Designing a minibinder against ribosomal protein uL18

The surface at issue today is an arginine-rich face of a small ribosomal protein, where several strands meet a loop and the edge of a helix. The target is the large ribosomal subunit protein uL18, possibly one domain of it, and the binder is a 72-residue minibinder. In the ribosome, uL18 is best known for binding 5S rRNA.

Target sequence: MKVDRKTATHRRHQRIRRKIAGTPEQPRLAVYRSNRHIYAQVIDDVHQRTLVAASTLEAPLRSGEEGTATCEAATAVGRLVAERAKEKGITAVVFDRGGKLYHGRVKAVADAAREAGLDF

Starting design: QSFDDIFDDFMEELHKRFPPEEESPASMGMITRFYMSLSEEQRELFLEDLAGVKGLSKEVILERMRNYLKSQ

Structure prediction before any mutation:
């Protein structure tokens, strides 16, 4: 009745392809960059919901700052998303850089979020 | 011109109408109509960008568009 196809190679391959996932207790902090804007979100992957978000589309971050795609703008986004997360009782997250290198604007969001009190 | 500019222009207009972070059925309507106006190649680019912005899979976004259309 049973068919056992498990191999050590198969198990290692599956582990390599594992994706970063957030839970309600430790949601996923994700960052996205477009040409003109920077977005950060804190996501519950179990329920497929965004719990908090911040971006350079918003008036507080867009006001008087024409350079919405700079590292300074990314820092402001990271600070704001972290403040909003803490207002909802979220302090522990798992960071998801996506396919992006951990440099420049993506790193600036993460550094600011840590400085503002998110644990990851 | 470039799709990066088209995407950013759309997101700026969407945010003017629906500034809260919460998604609403009305915002899904605007998203869905814009998506349907795009070429097949541009639809793939839009889904990748929107998935990135929302931190969700393309499949979840497509399901939400479908649910919106069914609720019409």
């Amino acid at each position: 009745m049973k068919v056992d196809r498990k191999t050590a190679t198969h198990r290692r391959h599956q582990r390599i392809r594992r994706k970063i996932a957030g839970t309600p207790e430790q949601p996923r902090l994700a960052v996205y960059r477009s040409n003109r804007h920077i977005y950060a979100q804190v996501i519950d992957d179990v329920h497929q919901r965004t719990l908090v978000a911040a971006s350079t589309l918003e008036a507080p971050l867009r006001s008087g700052e024409e350079g919405t795609a700079t590292c300074e703008a990314a820092t402001a986004v990271g600070r704001l998303v972290a403040e909003r997360a803490k207002e909802k009782g979220i302090t522990a997250v798992v960071f998801d850089r996506g396919g992006k290198l951990y440099h420049g604007r993506v790193k600036a969001v993460a550094d600011a979020a840590r400085e503002a009190g998110l644990d990851f | 011109q470039s799709f990066d500019d088209i995407f950013d222009d759309f997101m700026e207009e969407l945010h003017k109408r629906f500034p809260p972070e919460e998604e609403s059925p009305a915002s899904m309507g605007m998203i869905t109509r814009f998506y349907m106006s795009l070429s097949e190649e541009q639809r793939e680019l839009f889904l990748e960008d929107l998935a990135g912005v929302k931190g969700l899979s393309k499949e979840v976004i497509l399901e939400r568009m479908r649910n919106y259309l069914k609720s019409q």

The labels of better and worse binding used here come from scores on predicted structures; structures and outcomes alike were computed, not measured.

In the starting model, helix 1 of the binder lay along the target's loop from Ser34 to His37. Binder Asp5, Asp9 and Glu12 formed salt bridges with target Arg36, Glu12 also reached target Arg62, and Asp8 hydrogen-bonded to target Ser34 and to the backbone of Arg36. Further along the helix, Met11 and His15 packed against target Leu57. Helix 3 and the start of helix 4 covered the strands: binder Val53 sat on target Tyr32 and Tyr39, and Arg64 held the backbone of target Gln48. That was the first baseline. Each mutant was compared with the baseline of its moment and replaced it only if it ranked higher.

The first mutant carried Asp9Glu in helix 1 and Val53Met in helix 3. It ranked far worse than the baseline, which stayed. The listed contacts don't explain this: Glu9 kept the salt bridge with target Arg36, and Met53 still packed on target Tyr32 and Tyr39, with its backbone bonded to Gln41. Both new side chains are longer, so crowding is a possible cause, but the pair cannot be separated.

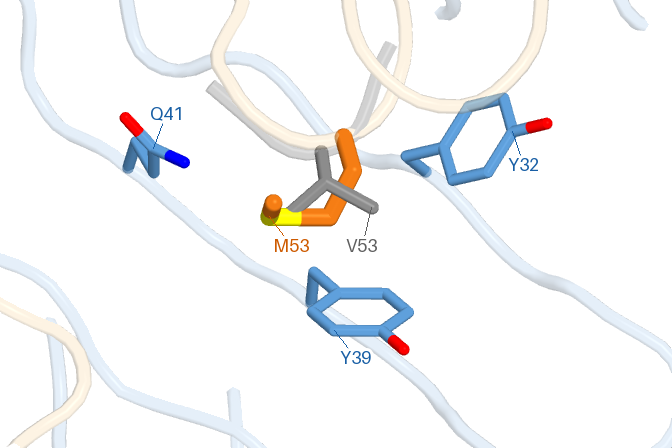
Binder mutation Val53Met beside target Tyr32, Tyr39 and Gln41, with the old side chain in gray, the new one in orange and the target's residues in blue. These views use one predicted model apiece and draw its polar contacts as dashes; the text follows the consensus of the predictions, so the two can differ.

The second mutant had a single mutation, Glu21Arg, in the loop after helix 1. It was far inferior by the score, and the baseline was kept. Glu21 had only grazed target Arg84, and the modelling could not settle the arginine variant reliably on the target. Replacing an acid with a base near a target arginine probably turned a mild attraction into repulsion.

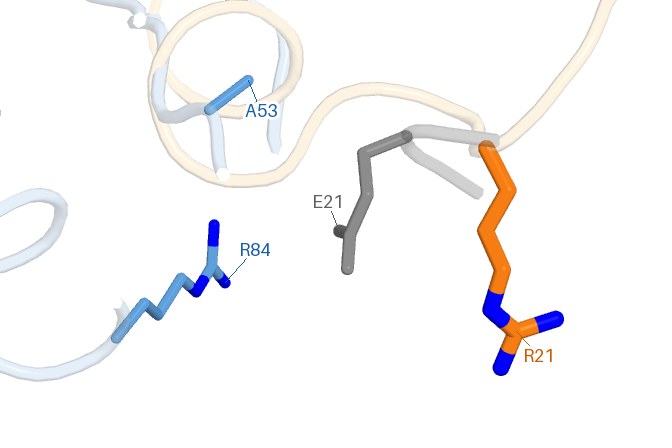
Binder mutation Glu21Arg, laid onto the earlier design's pose, with target Ala53 and Arg84.

Next came Asp49Tyr together with Gly52Val, both in helix 3. This mutant was predicted to destabilize the complex severely, so the baseline did not change. Asp49 had hydrogen-bonded to target Tyr32, and Gly52 had lain close to the same tyrosine. No dependable placement came out for the double mutant. Added bulk at both positions may have been too much for this close approach, though neither mutation was tested alone.

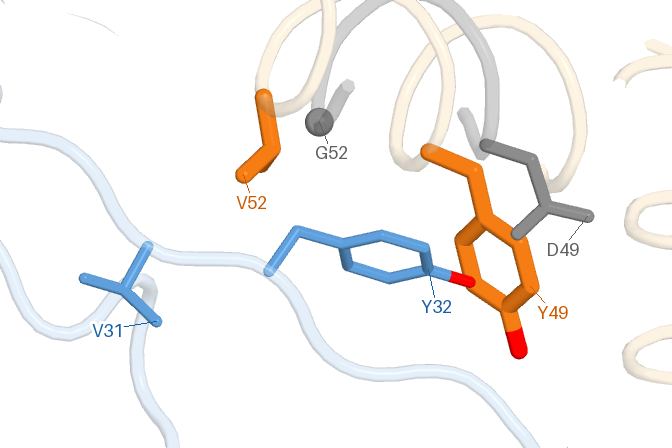
Binder mutations Gly52Val and Asp49Tyr near target Val31 and Tyr32.

The fourth mutant carried only Val53Ala, in helix 3. It ranked better and became the new baseline. Ala53 gave up the packing on target Tyr32 but kept Tyr39, and its backbone still bonded to Gln41. Elsewhere, binder Asp5 gained a hydrogen bond to target Asn35, and Phe7 came to pack on target Ser34. The smaller side chain probably let the helix sit more comfortably against the strands.

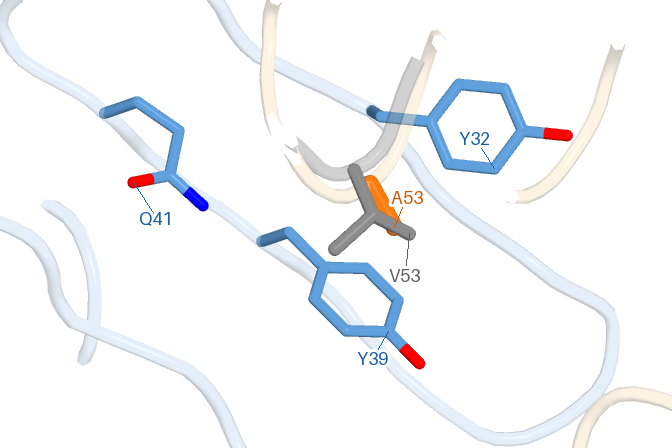
Binder mutation Val53Ala with target Tyr32, Tyr39 and Gln41.

Phe7Leu in helix 1 was then combined with Ala53Val, which restored the original valine. By the score this mutant was far inferior, and the alanine baseline remained. Phe7 had been packing on target Ser34 and Ala53 on Tyr39, but the new model gave no trustworthy interface to compare. Valine's return would be expected to cost something; how much the loss of the aromatic ring at position 7 added is unknown.

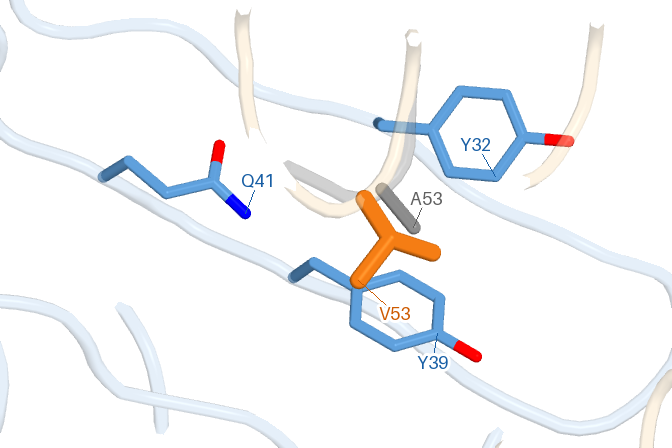
Binder mutation Ala53Val with target Tyr32, Tyr39 and Gln41.

In the sixth mutant, Asp49Ile joined Gly52Val in helix 3. It ranked far lower, leaving the baseline in place. Asp49 had again been hydrogen-bonded to target Tyr32, with Gly52 alongside, and the variant's position on the target came out uncertain. Isoleucine cannot replace the aspartate's hydrogen bond, and valine adds bulk beside the same tyrosine; either change, or both, could have contributed.

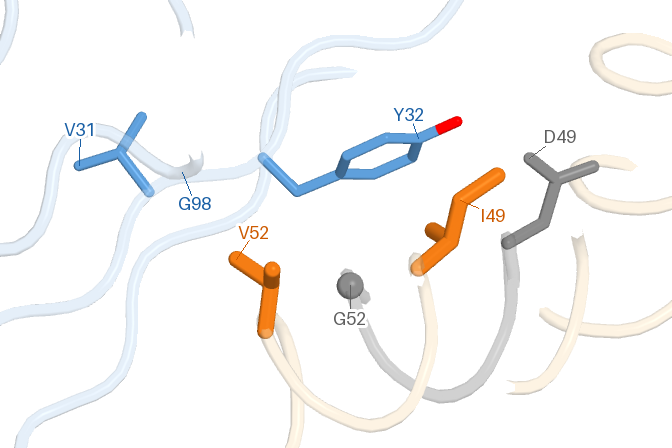
Binder mutations Gly52Val and Asp49Ile near target Val31, Tyr32 and Gly98.

His15Tyr in helix 1 was paired with Ala53Val in helix 3. The mutant ranked worse, though not drastically so, and the baseline was retained. Tyr15 still packed on target Leu57 but lost the histidine's hydrogen bond to that residue's backbone. Val53 regained its packing on target Tyr32, and binder Leu56 settled on Gln48, while Asp5 lost its bond to Asn35. Since Val53Ala alone had ranked better, its reversal is a likely contributor; the tyrosine's own effect stayed hidden.

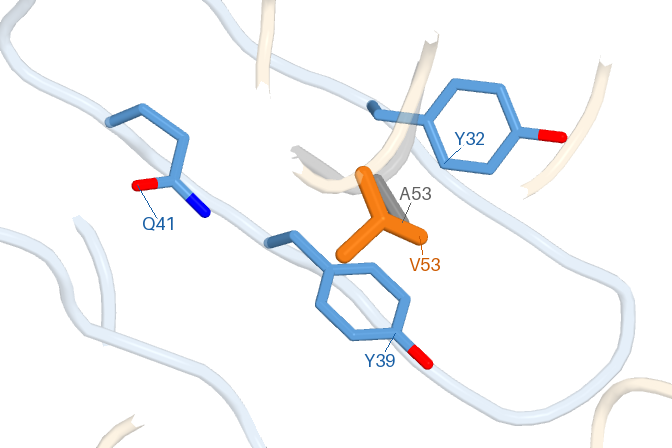
Binder mutation Ala53Val, from the mutant that also carried His15Tyr, with target Tyr32, Tyr39 and Gln41.

The eighth mutant combined Pro20Asp, in the loop after helix 1, with Lys58Leu in helix 4. It was predicted to destabilize the complex strongly, and the baseline stood. Pro20 had lightly touched target Glu58, whereas Lys58 had no lasting contact with the target. The variant could not be docked with any certainty. An aspartate near Glu58 brings like charges together, which may have hurt, but the share owed to Lys58Leu is unknown.

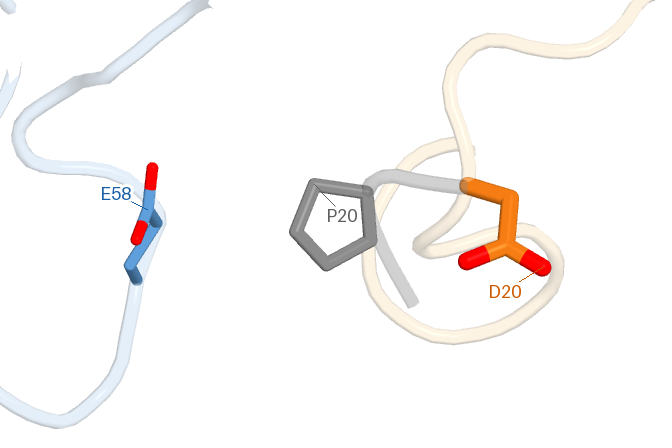
Binder mutation Pro20Asp beside target Glu58.

Two neighbors in helix 1 changed next: Phe7Trp and Asp8Leu. The result ranked far worse than the baseline, which was carried on. Phe7 had packed on target Ser34. Asp8 had hydrogen-bonded to Ser34 and to the backbones of Asn35 and Arg36, and had packed on Arg36 and His37. No reliable pose emerged for the mutant. Leucine cannot make the aspartate's polar contacts, a plausible reason for the drop, although the larger tryptophan may have added to it.

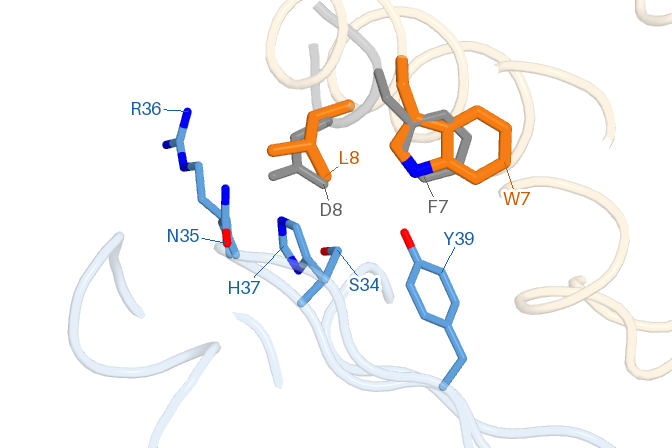
Binder mutations Asp8Leu and Phe7Trp with target Ser34, Asn35, Arg36, His37 and Tyr39.

Lys54Glu, in helix 3, was tested by itself. It proved much inferior by the score, and the baseline was unchanged. Lys54 had come only near target Gln41, Ile43 and Thr50, and the glutamate version lacked a well-defined arrangement on the target. The mutation reverses the charge, but none of those three neighbors is charged, so the contacts leave this large effect unexplained.

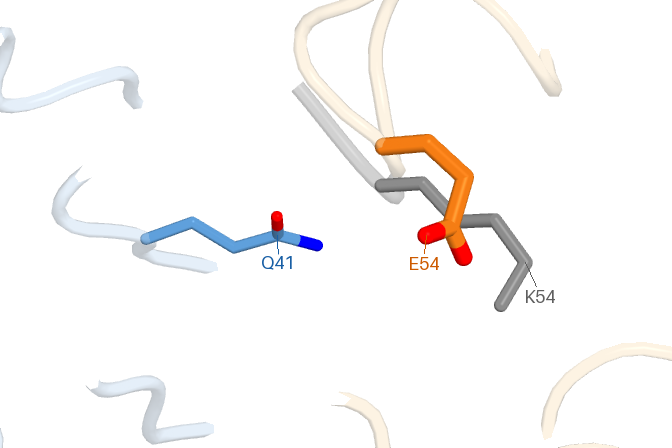
Binder mutation Lys54Glu beside target Gln41.

The eleventh mutant brought together Asp4Glu in helix 1 and Asp49Met in helix 3. It was superior by the score and took over as the baseline. Glu4 packed on target Ser34 as well as Asn35 and gained a hydrogen bond to the backbone of Asn35. Met49 gave up the aspartate's bond to target Tyr32 and only skimmed it, and Phe7 lost its packing on Ser34. Glutamate's extra length may have helped it reach the loop, but the gain belongs to the pair.

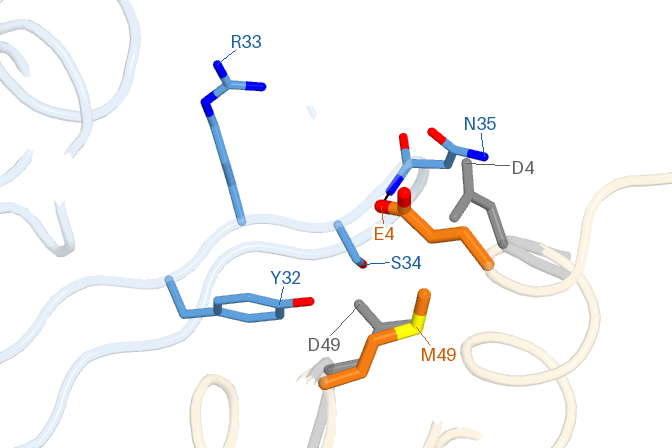
Binder mutations Asp4Glu and Asp49Met with target Tyr32, Arg33, Ser34 and Asn35.

His15Tyr returned, this time with Glu63Gln in helix 4. This mutant ranked higher and became the baseline from here on. His15 had packed on target Leu57 and Glu58 and hydrogen-bonded to the backbone of Leu57; Tyr15 kept only the packing on Leu57. Residue 63 had no lasting contact before or after. Tyrosine's larger ring may suit the leucine better, but the list of contacts did not grow, and the two mutations were not separated.

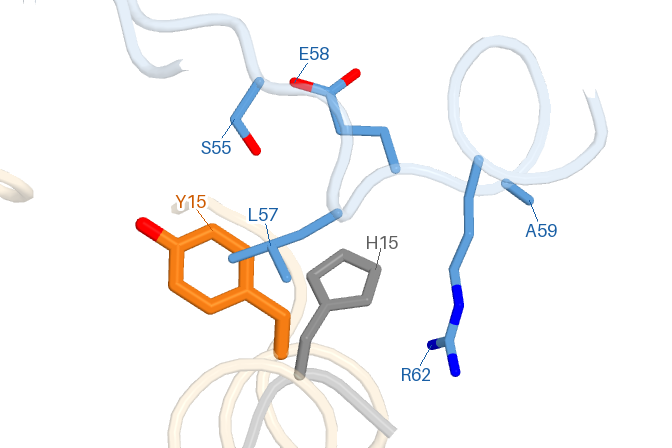
Binder mutation His15Tyr with target Ser55, Leu57, Glu58, Ala59 and Arg62.

Asp9Trp in helix 1 was combined with Arg64Ser in helix 4. The mutant was predicted to destabilize the complex heavily, so the baseline held. Trp9 lost the salt bridge with target Arg36, and Ser64 lost the hydrogen bond to the backbone of Gln48. The whole binder shifted: Phe7 and Asp8 gained contacts with target Tyr39, while Glu12 let go of Arg62 and Glu4 lost its packing on Asn35. Losing a charged partner and a long polar one at once is a reasonable explanation, without saying which mattered more.

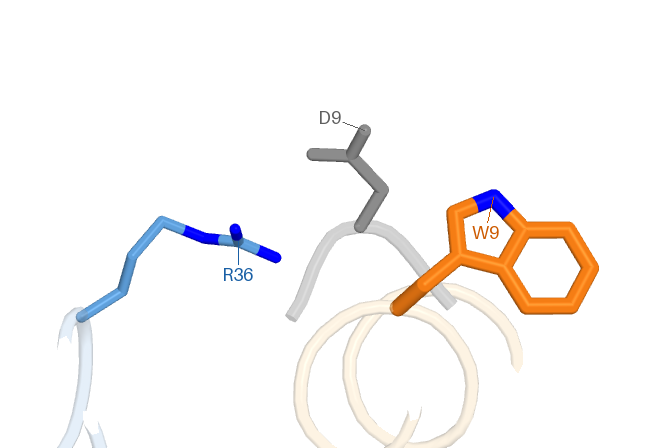
Binder mutation Asp9Trp beside target Arg36.

In the next mutant, Glu4Thr in helix 1 accompanied Gly52Phe in helix 3. It ranked far lower, and the baseline was not replaced. Thr4 still packed on target Ser34 and Asn35 but lost the hydrogen bond to Asn35's backbone. Phe52 packed on target Tyr32, yet the backbone bond from binder Gly55 to Gln41 disappeared, as did Glu12's packing on Arg62. The bulky ring in place of glycine may have disturbed its surroundings, with the shorter, uncharged threonine as a second possible cause.

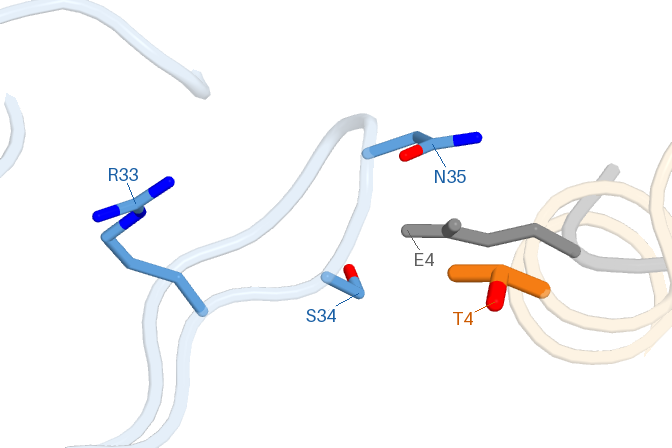
Binder mutation Glu4Thr with target Arg33, Ser34 and Asn35.

Asp8Tyr in helix 1 came with Glu22Asp in the loop that follows. The pair ranked much worse, and the baseline was kept. Asp8 had hydrogen-bonded to target Ser34 and the backbone of Arg36, and had packed on Arg36 and His37; Glu22 had lain near Arg49 and Thr50. The mutant's binding mode was left unresolved. Tyrosine has no negative charge to offer beside Arg36, which probably counted against it, though Glu22Asp was never tested separately.

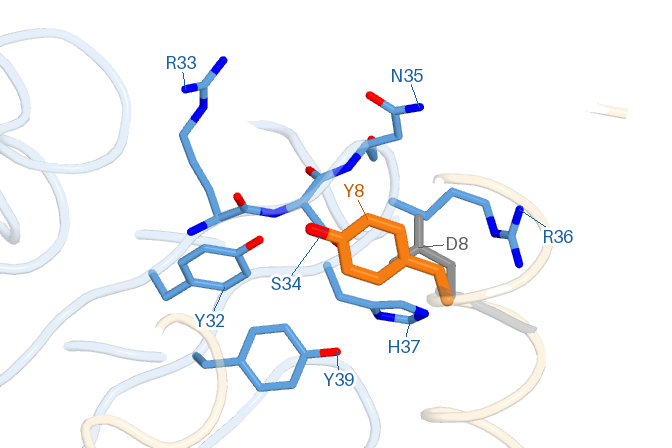
Binder mutation Asp8Tyr, laid onto the earlier design's pose, with target Tyr32, Arg33, Ser34, Asn35, Arg36, His37 and Tyr39.

Tyr15Phe, in helix 1, was a single mutation. It ranked level with the baseline, which therefore stayed. Both residues packed on target Leu57. The mutation removes only the hydroxyl group, so that group appears to matter little here.

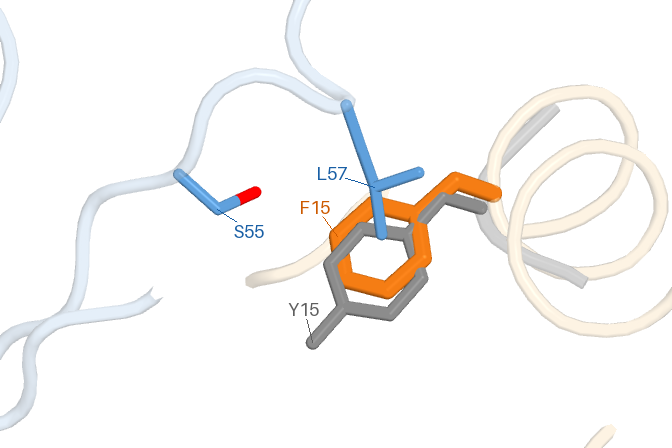
Binder mutation Tyr15Phe with target Ser55 and Leu57.

At the same position, Tyr15Leu was also tested alone. It ranked far worse, and the tyrosine baseline continued. Leu15 was still listed as packing on target Leu57, so that contact by itself does not account for the difference. Given the phenylalanine result, the flat aromatic ring, rather than mere greasiness, may be what this spot favors.

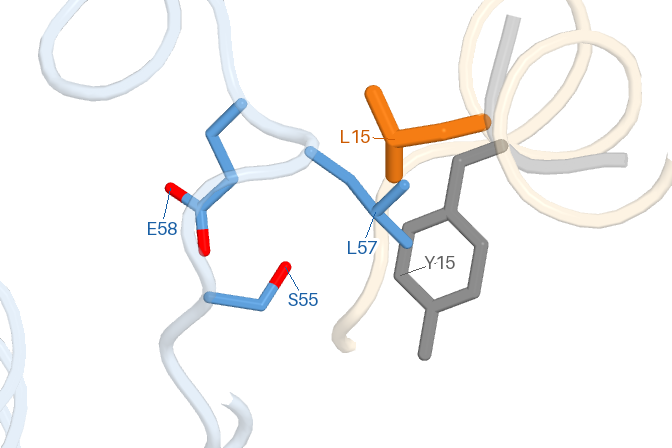
Binder mutation Tyr15Leu with target Ser55, Leu57 and Glu58.

Met49Glu in helix 3 followed as a single mutation. The score barely separated it from the baseline, which was retained. Glu49 gained a hydrogen bond to target Tyr32, while neighboring binder Ala53 lost its packing on that same tyrosine. The polar gain and the packing loss may roughly have cancelled.

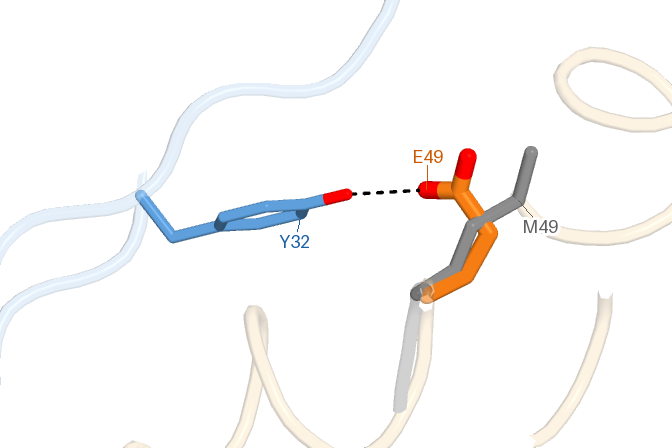
Binder mutation Met49Glu beside target Tyr32.

The last mutant joined Glu4Asp in helix 1 with Ala53Tyr in helix 3. It was far inferior by the score, and the baseline stood. Asp4 kept its packing on target Ser34 and Asn35 and bonded to Tyr32, but not to Asn35's backbone. Tyr53 had no steady contact with the target at all, and the binder moved: Gly55 lost its backbone bonds to Arg28 and Gln41, and Glu12 its packing on Arg62. Tyrosine is probably too large for the place alanine had filled, though Glu4Asp may have contributed.

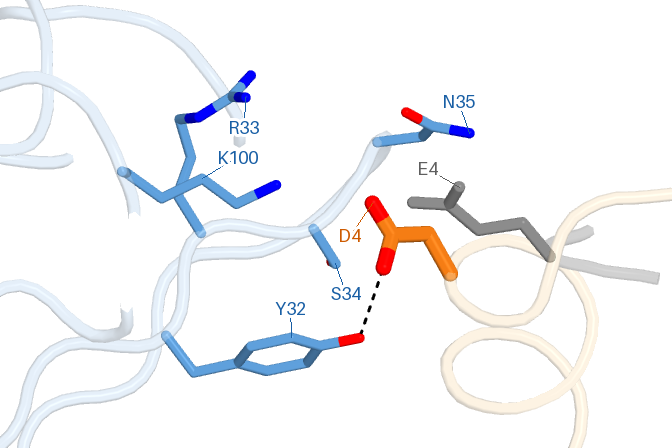
Binder mutation Glu4Asp with target Tyr32, Arg33, Ser34, Asn35 and Lys100.

The best design overall was therefore the mutant that introduced Tyr15 and Gln63, built on Ala53, Glu4 and Met49. It ranked far better than the starting design, and its interface was predicted with confidence.

Final design: QSFEDIFDDFMEELYKRFPPEEESPASMGMITRFYMSLSEEQRELFLEMLAGAKGLSKEVILQRMRNYLKSQ

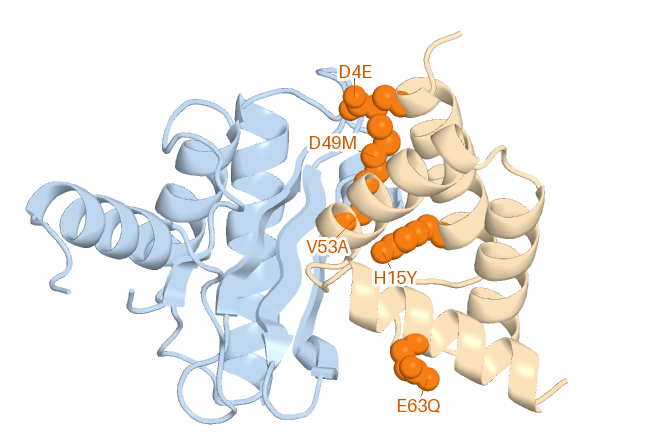
The whole final complex, with the target in pale blue, the binder in pale orange and the side chains that differ from the start as orange spheres.

What, then, does this target want from a binder? The predictions favor an acidic helix 1 along the loop from target Ser34 to His37. Asp5, Asp9 and Glu12 meet Arg36, Glu12 also holds Arg62, and Asp8 adds hydrogen bonds. Replacing Asp8 with leucine or tyrosine, or Asp9 with tryptophan, went with large losses, always in company with another mutation. Even Asp9Glu did so, which makes negative charge alone an incomplete recipe. At position 4, glutamate is favored over threonine and probably over aspartate, again from paired tests.

Near target Leu57, the predictions favor an aromatic residue at position 15: tyrosine and phenylalanine were equivalent, and leucine was much worse. Against target Tyr39 and Gln41, they favor a small residue at position 53. Alanine outranked valine directly, while methionine and tyrosine appeared only in poor pairs. Glycine at 52 looks worth keeping, since every bulkier replacement fared badly, though never alone. Position 49 is more forgiving, accepting methionine or glutamate equally.

At the edges, the predictions favor keeping Glu21 near target Arg84 and Lys54 near the strands, as reversing either charge was costly by itself. Arg64, which holds the backbone of Gln48, is also best left in place, on the weaker evidence of one paired test. The things to avoid are a positive charge facing the target's arginines and added bulk where helix 3 lies close to the strands.